# Minibinder replacements on a DUF4280 protein from Paenibacillus

The surface covered by the binder consisted of short strands and their neighboring loops on a DUF4280 domain-containing protein from Paenibacillus. It combined exposed hydrophobic side chains with acidic ones, and an 88-residue, three-helix minibinder lay across it.

Target sequence: MLGAAAAVAGMAAIGVSKPPVEDKKSYVVAGAVLVCNLGTQPTRLKMPLSHGVTIKGKAQMNVNDFVVNENIFPFGYCMSTINPEVQQNGKLDINGVKKAPCVPVITNPWLNGQHDVLIENAPALLNEGCNFCIHGGAILIDNDGQNLSGTTIVKSG

Starting binder: NELKENLKKFADNFTKSPRRRRKYIKALKIIFKAAEELKKKIEESDEEEDEEEKKEYIKRYKIMERHREAIEEALKLLEKKEKKEENQ

The predicted pose of the binder on its target:
């Protein structure tokens, strides 16, 4: 109880927005936090070359921004039992879970974009957007990136 | 069935947060709906006369269909967990 309350206060103090129980729809920008249910760590959405539209100084994303090692980066280690690398070369962690380095394979644009708002001729990416890795992982946008501090925030000078 | 057990184990850990659990449930429903839409496009592709487009739809559908049963089972477990926590 006490630890949970302190954790919530800590999130507010470091500028990470406290997500509501039911997130409101929002546009996704470079720096968004991605998670995979079969990956061991989150990763950050990147946009090497902006579509020409920004929100709070960060590049706005569209549903076509799903290119591995350009937009979407590995989620640490993969725990999928249908992933051949996990099957053949996976190593047990301290909890007995077999894992191999994540090599995502994503072959579809993001789902659930804002179809009536086009960013460089494709639907804008929403925080409710999701994708799917062929190894069975669902990829979610855990934070839209708009209120995170980081390398994408332009400083004066 | 190993896929089903693996998904259940990770769903329990991944979804300890009610917020993330709701996002995951929504995402699985969206993925499942997208698979149904791809199936419809495959059935209608003869009217479009585009063999390359049809091949792409079939490829995407087969990937999603491979996991369909595990997705359905994960949804059932997650929705039960959601209702149980609302009553507590």
């Amino acid at each position: 109880m006490l630890g949970a309350a302190a954790a919530v206060a800590g999130m507010a103090a470091i500028g990470v927005s406290k997500p509501p129980v039911e997130d409101k729809k929002s546009y996704v920008v470079a720096g968004a936090v991605l998670v995979c249910n079969l990956g061991t760590q989150p990763t950050r959405l990147k946009m090497p070359l902006s579509h020409g539209v920004t929100i709070k100084g960060k590049a706005q994303m569209n549903v076509n921004d799903f290119v591995v090692n350009e937009n979407i980066f590995p989620f640490g280690y993969c725990m999928s039992t249908i992933n051949p690398e996990v099957q053949q070369n996976g190593k047990l962690d301290i909890n007995g879970v077999k894992k191999a380095p994540c090599v995502p394979v994503i072959t579809n644009p993001w789902l659930n974009g804002q179809h009536d708002v086009l960013i460089e001729n494709a639907p804008a990416l929403l925080n409710e957007g999701c994708n799917f890795c062929i190894h069975g992982g669902a990829i979610l946008i855990d934070n839209d990136g708009q209120n995170l501090s980081g390398t994408t925030i332009v400083k004066s000078g | 069935n190993e896929l089903k057990e693996n998904l259940k184990k990770f769903a329990d850990n991944f979804t300890k947060s009610p917020r993330r659990r709701r996002k995951y449930i929504k995402a699985l429903k969206i993925i499942f709906k997208a698979a149904e839409e791809l199936k419809k496009k495959i059935e209608e592709s003869d009217e479009e006369e585009d063999e390359e487009e049809k091949k792409e739809y079939i490829k995407r559908y087969k990937i999603m269909e491979r996991h369909r049963e595990a997705i359905e089972e994960a949804l059932k477990l997650l929705e039960k967990k959601e209702k149980k926590e609302e009553n507590q």

Every structure here, and every gain, loss or tie, came from computation rather than measurement. Each mutant was built from, and compared with, the incumbent, meaning the best design up to that point.

## The helices across the target's strands

The first mutant combined R20->Y and H67->L, and it ranked far worse. In helix 2, R20 had formed a salt bridge with target D142, whereas tyrosine offered a neutral hydrogen bond and packing against target V35. In helix 3, leucine still touched target F132 and G136 but could not reproduce histidine's hydrogen bond to the backbone of target I134. The pose shifted, and binder R19 and K23 lost backbone hydrogen bonds to the target. Either replacement could have contributed.

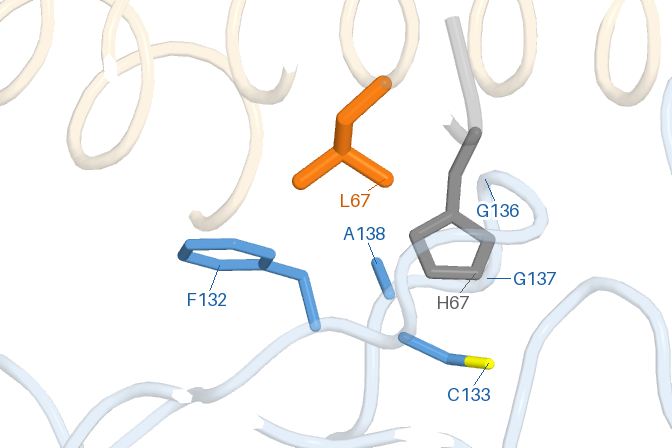
H67->L near target F132 and G136, with the old binder laid onto the new pose, the old side chain in gray, the new one in orange and target residues in blue. The close-ups each come from a single predicted structure, whose polar contacts are dashed; the text counts only contacts that most of the models share.

With F10->Q and K23->Q, computed binding went down sharply, and the complex could not be modelled reliably. Binder F10 had rested on target V97, while K23 had paired with target D23 and hydrogen-bonded to the backbone of target N127 and I141. Glutamine lacks lysine's charge, a plausible cost here, though the two replacements were not separated.

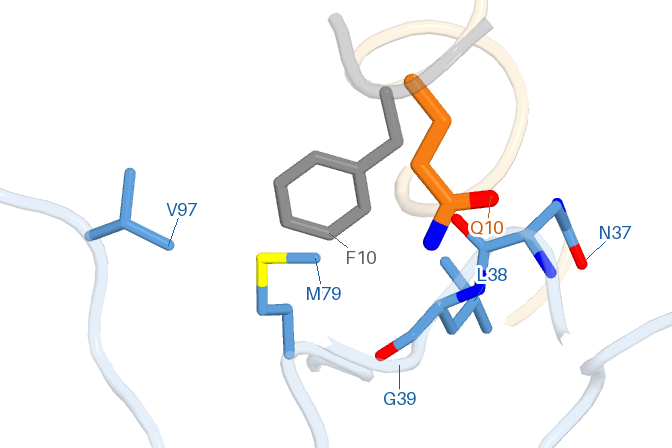
F10->Q near target L38, M79 and V97, with the mutant laid onto the earlier pose.

F10->N alone came out ahead in the prediction and became the incumbent. The smaller, polar side chain lay against target L38 instead of V97, and the pose shifted. Binder E2 and N6 gained hydrogen bonds to target T81, and binder M64 reached target F132, although H67 lost some packing. Removing the ring may have let helix 1 settle against the T81 loop.

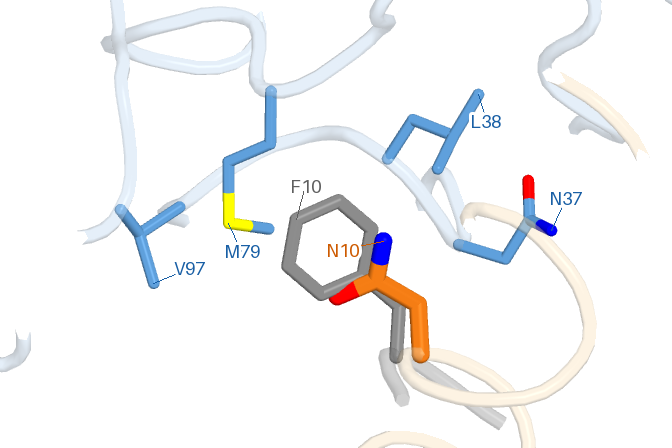
F10->N near target N37, L38 and V97.

The next mutant, F32->L with H67->L, ranked better and took over as incumbent. Neither residue at binder position 32 touched the target consistently. L67 stayed against target G136 without the hydrogen bond to target I134, and binder R60 lost its bond to target N108. These contacts did not explain the gain, but leucine at 67 was evidently acceptable in this setting.

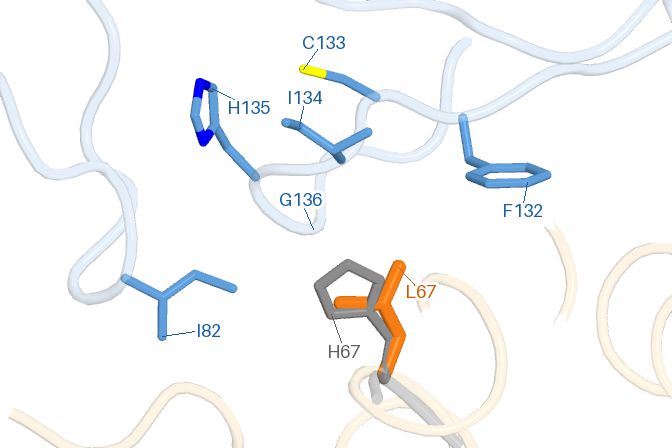
H67->L near target I134, H135 and G136.

## Around target N37 and V21

Y24->E was expected to be a weaker binder. The binder's tyrosine had hydrogen-bonded to target N37 and packed against both N37 and A138. Glutamate kept the N37 contacts but not A138, and helix 1 lost contacts with target T81 and I82. A hydrogen bond alone apparently could not substitute for the broad ring.

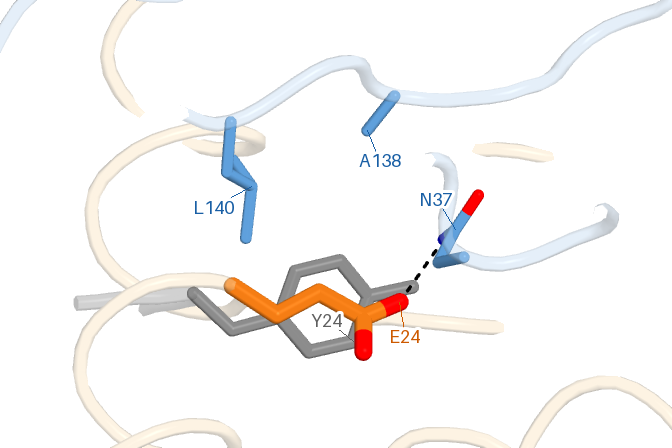
Y24->E near target N37, A138 and L140.

Computed binding also went down with F14->I. The binder's phenylalanine had covered target V35, C36, N37 and L140, while isoleucine reached only N37. A shorter, branched side chain probably could not span this patch, despite being hydrophobic.

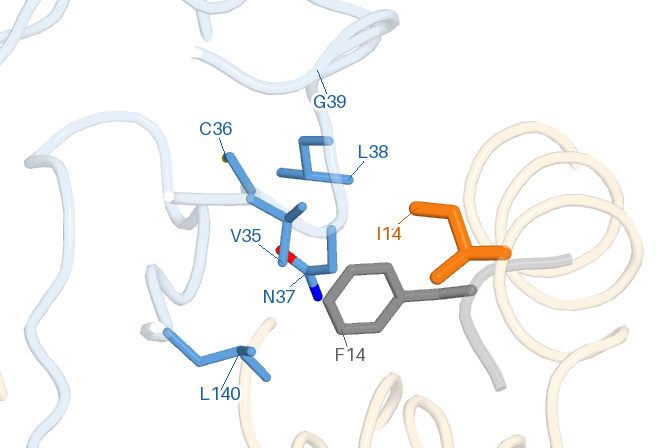
F14->I near target V35, C36, N37 and L140.

L7->V together with Y24->K ranked far worse, leaving no dependable pose to inspect. Binder L7 had leaned on target L38, close to where Y24 met target N37. Shortening one side chain while exchanging the other's ring for a flexible, charged chain may have loosened this whole region.

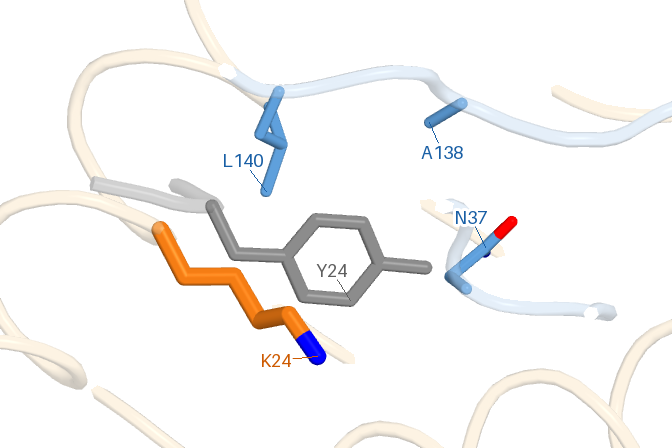
Y24->K near target N37, A138 and L140.

The pair R22->L and Y24->H came out behind in the prediction. Binder position 22 traded target V21 for E22. Histidine kept the hydrogen bond to target N37 but packed against L140 in place of A138. The salt bridge between binder K26 and target E128 also disappeared, and none of this could be pinned on one replacement.

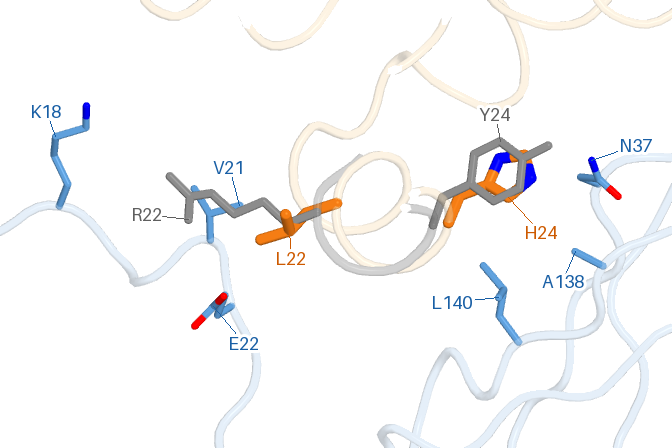
R22->L and Y24->H near target V21, E22, N37 and L140.

R22->K left computed binding about level, so the incumbent stayed. Lysine rested on target V21 as arginine had, although binder I63 lost touch with target F132. Either long, basic side chain seemed adequate at this position.

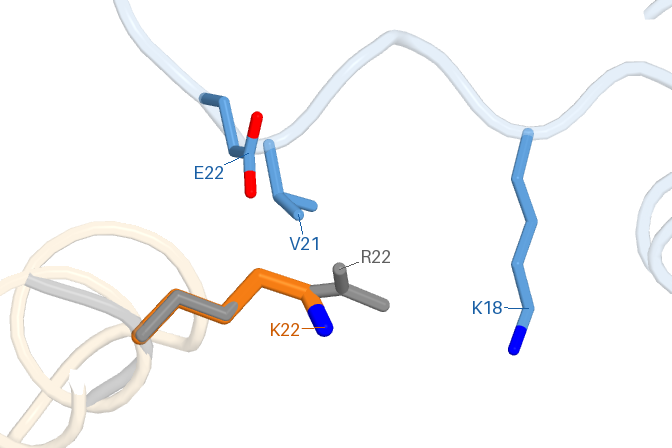
R22->K near target K18, V21 and E22.

## The target's F132 patch and the rim of the interface

For I31->T, computed binding went down a long way. Threonine still touched target F132, as the binder's isoleucine had, but it is smaller and brings a hydroxyl into a hydrophobic neighborhood. Poorer packing was a likely cause. Farther away, binder N6 also let go of target T81.

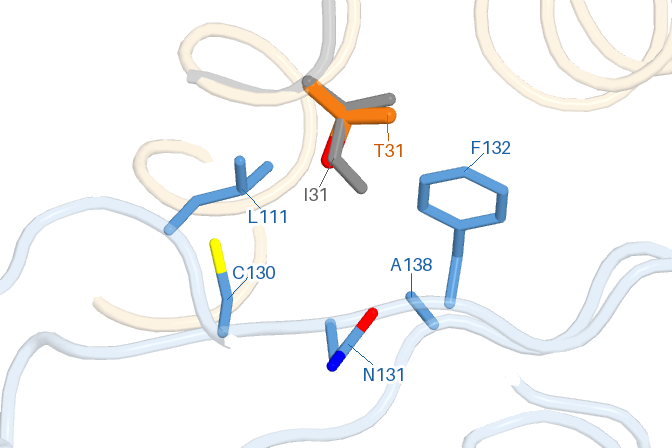
I31->T near target L111, C130 and F132.

The mutant carrying K9->R and E82->P ranked worse. Neither binder position made lasting contact with the target before or after, so the interface offered no explanation. Proline may have disturbed the end of helix 3, since it cannot donate a backbone hydrogen bond.

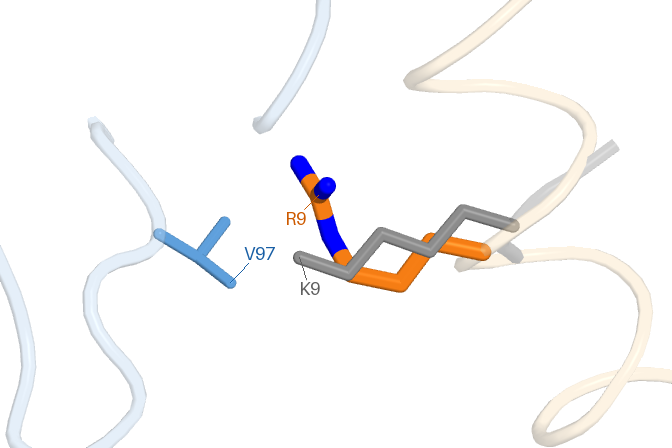
K9->R near target V97.

Y24->F with A27->L came out far behind in the prediction, with no trustworthy placement of the binder. Phenylalanine lacks the hydroxyl available to Y24 for bonding with target N37. Binder A27 had sat against target C130, where leucine may have been too bulky. Either change, or both, could have been responsible.

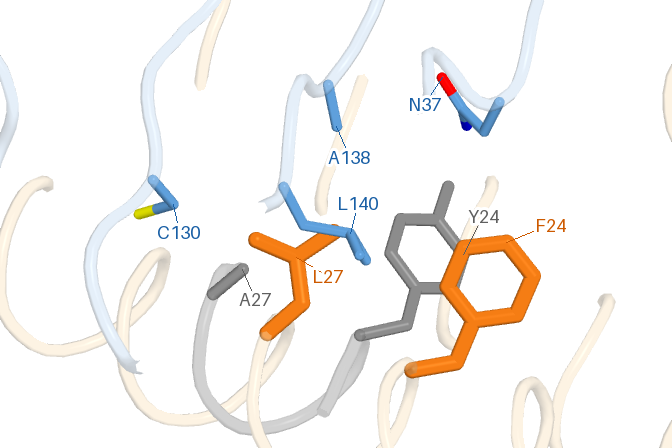
Y24->F and A27->L near target N37, C130 and A138.

L28->H was predicted to be a much weaker binder. The binder's leucine had only grazed target A138, and histidine made no persistent contact. Even so, the pose shifted and helix 1 lost contacts with target T81 and I82. The leucine may have mattered mainly for packing the binder's own helices.

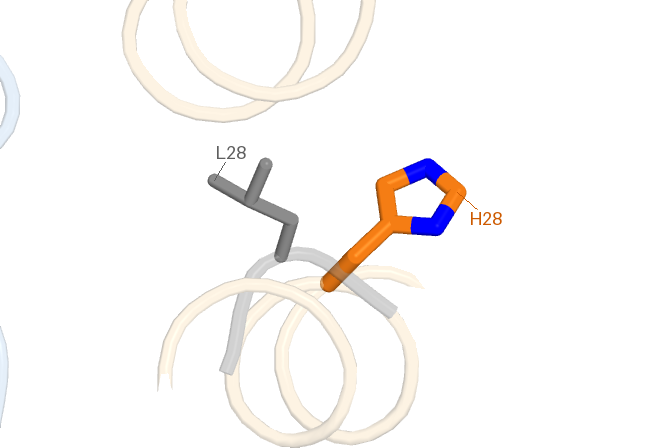
L28->H, with the old binder laid onto the new pose and no target residue close enough to be drawn.

## The target's G136 region and flanking loops

Computed binding went up with I71->Y and E79->L, and both were carried forward. By this stage binder I71 had no regular target contact, whereas tyrosine packed against target G136 and hydrogen-bonded to its backbone. Glycine leaves its backbone exposed, which suits a flat ring with a polar tip. Binder position 79 remained off the interface, so Y71 was the likelier contributor, although it was not introduced alone.

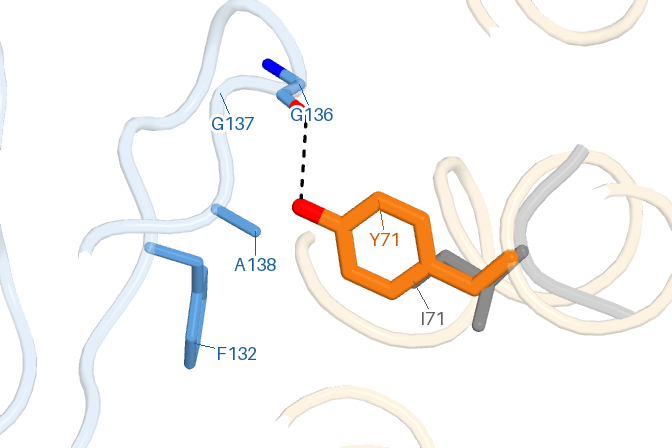
I71->Y near target F132, G136 and A138.

R19->H combined with Y71->N ranked worse. Histidine kept a hydrogen bond to the backbone of target D142 but lacked arginine's salt bridges to target D23 and D142, consistent with its shorter reach and usually neutral charge. Binder N71 bonded to target N37 and gave up the tyrosine's contacts with target G136.

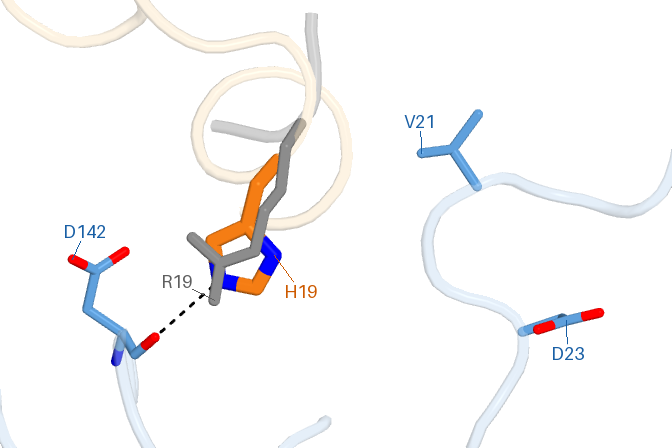
R19->H near target V21, D23 and D142.

The mutant with L3->M and Y24->K came out behind in the prediction. Binder L3 had packed against target I82 and G136, and methionine held neither. K24 touched target N37 without the hydrogen bond or the A138 contact. Binder D12 and N13 picked up bonds to target N37, but these apparently did not offset the losses, which included binder N6's bonds to target M79 and T81.

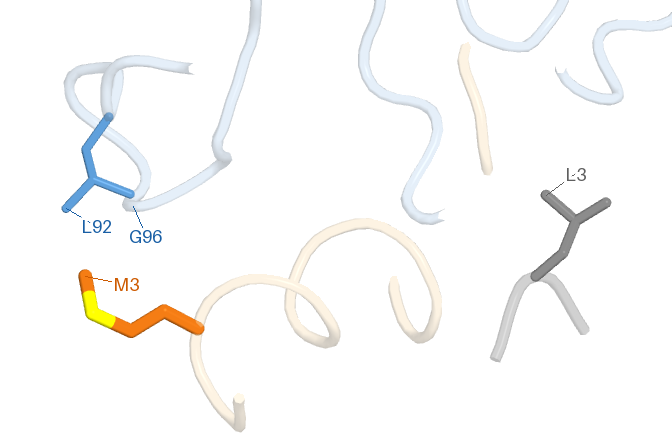
L3->M near target L92 and G96, with the old binder laid onto the new pose.

Y71->N on its own ranked far worse. Asparagine hydrogen-bonded to target N37 and to the G136 backbone, but the ring's packing was gone, the pose shifted, and binder L3 lost its target contacts. This suggested that tyrosine's bulk mattered beyond its hydrogen bond. The contacts did not reveal why the drop was milder when R19->H was also present.

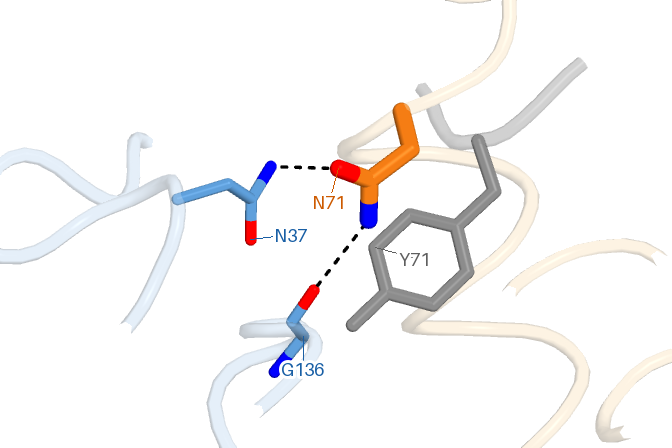
Y71->N near target N37 and G136, with the old binder laid onto the new pose.

With P18->I and Y24->A, computed binding went down steeply and the binder adopted a different pose. Binder P18 had rested on target V21, while isoleucine found no stable partner. Alanine only brushed target L140, losing the N37 and A138 contacts. Removing the tyrosine plausibly cost an anchor, though replacing proline could also have altered the start of helix 2.

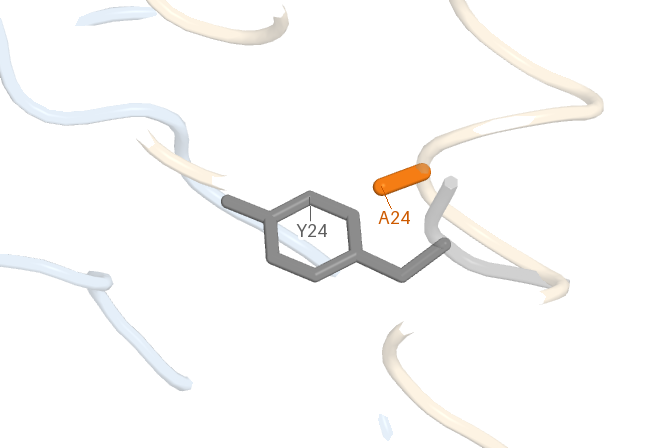
Y24->A, with the old binder laid onto the new pose and no target residue close enough to be drawn.

## The interface as a whole

The best design carried F10->N, F32->L, H67->L, I71->Y and E79->L. It ranked far better than the start, and its interface was modelled with confidence.

Final binder: NELKENLKKNADNFTKSPRRRRKYIKALKIILKAAEELKKKIEESDEEEDEEEKKEYIKRYKIMERLREAYEEALKLLLKKEKKEENQ

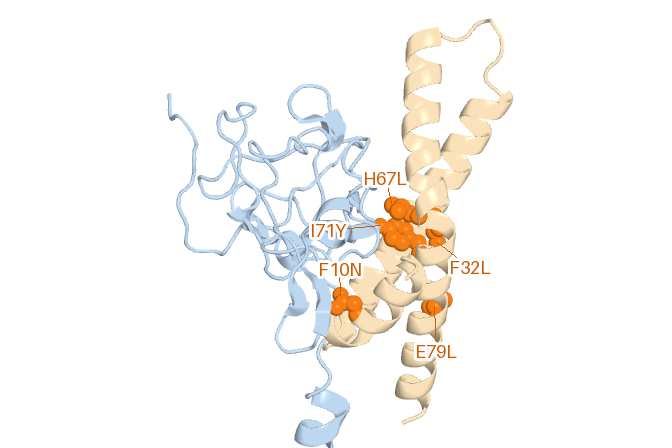
The whole final complex, with the target in pale blue, the binder in pale orange and side chains that differ from the start as orange spheres.

The predictions favored aromatic side chains at three binder positions: F14 across target V35 to N37 and L140, Y24 at target N37 and A138, and Y71 against target G136. Binder I31 suited the hydrophobic patch at target F132, supported by I63 and M64. Asparagine was preferred to phenylalanine at binder position 10, with nearby N6 bonding to the target's T81 loop.

The best model also paired basic binder residues R19, R20, K23 and K26 with the target's acidic D23, D142 and E128, although none was tested alone. Binder position 22 accepted arginine or lysine.

The predictions argued against shrinking the aromatic anchors, even where a hydrogen bond survived, and against threonine at binder position 31 or histidine at 28. On less direct evidence, they also discouraged removing those positive charges or crowding target C130 with a larger residue at binder position 27.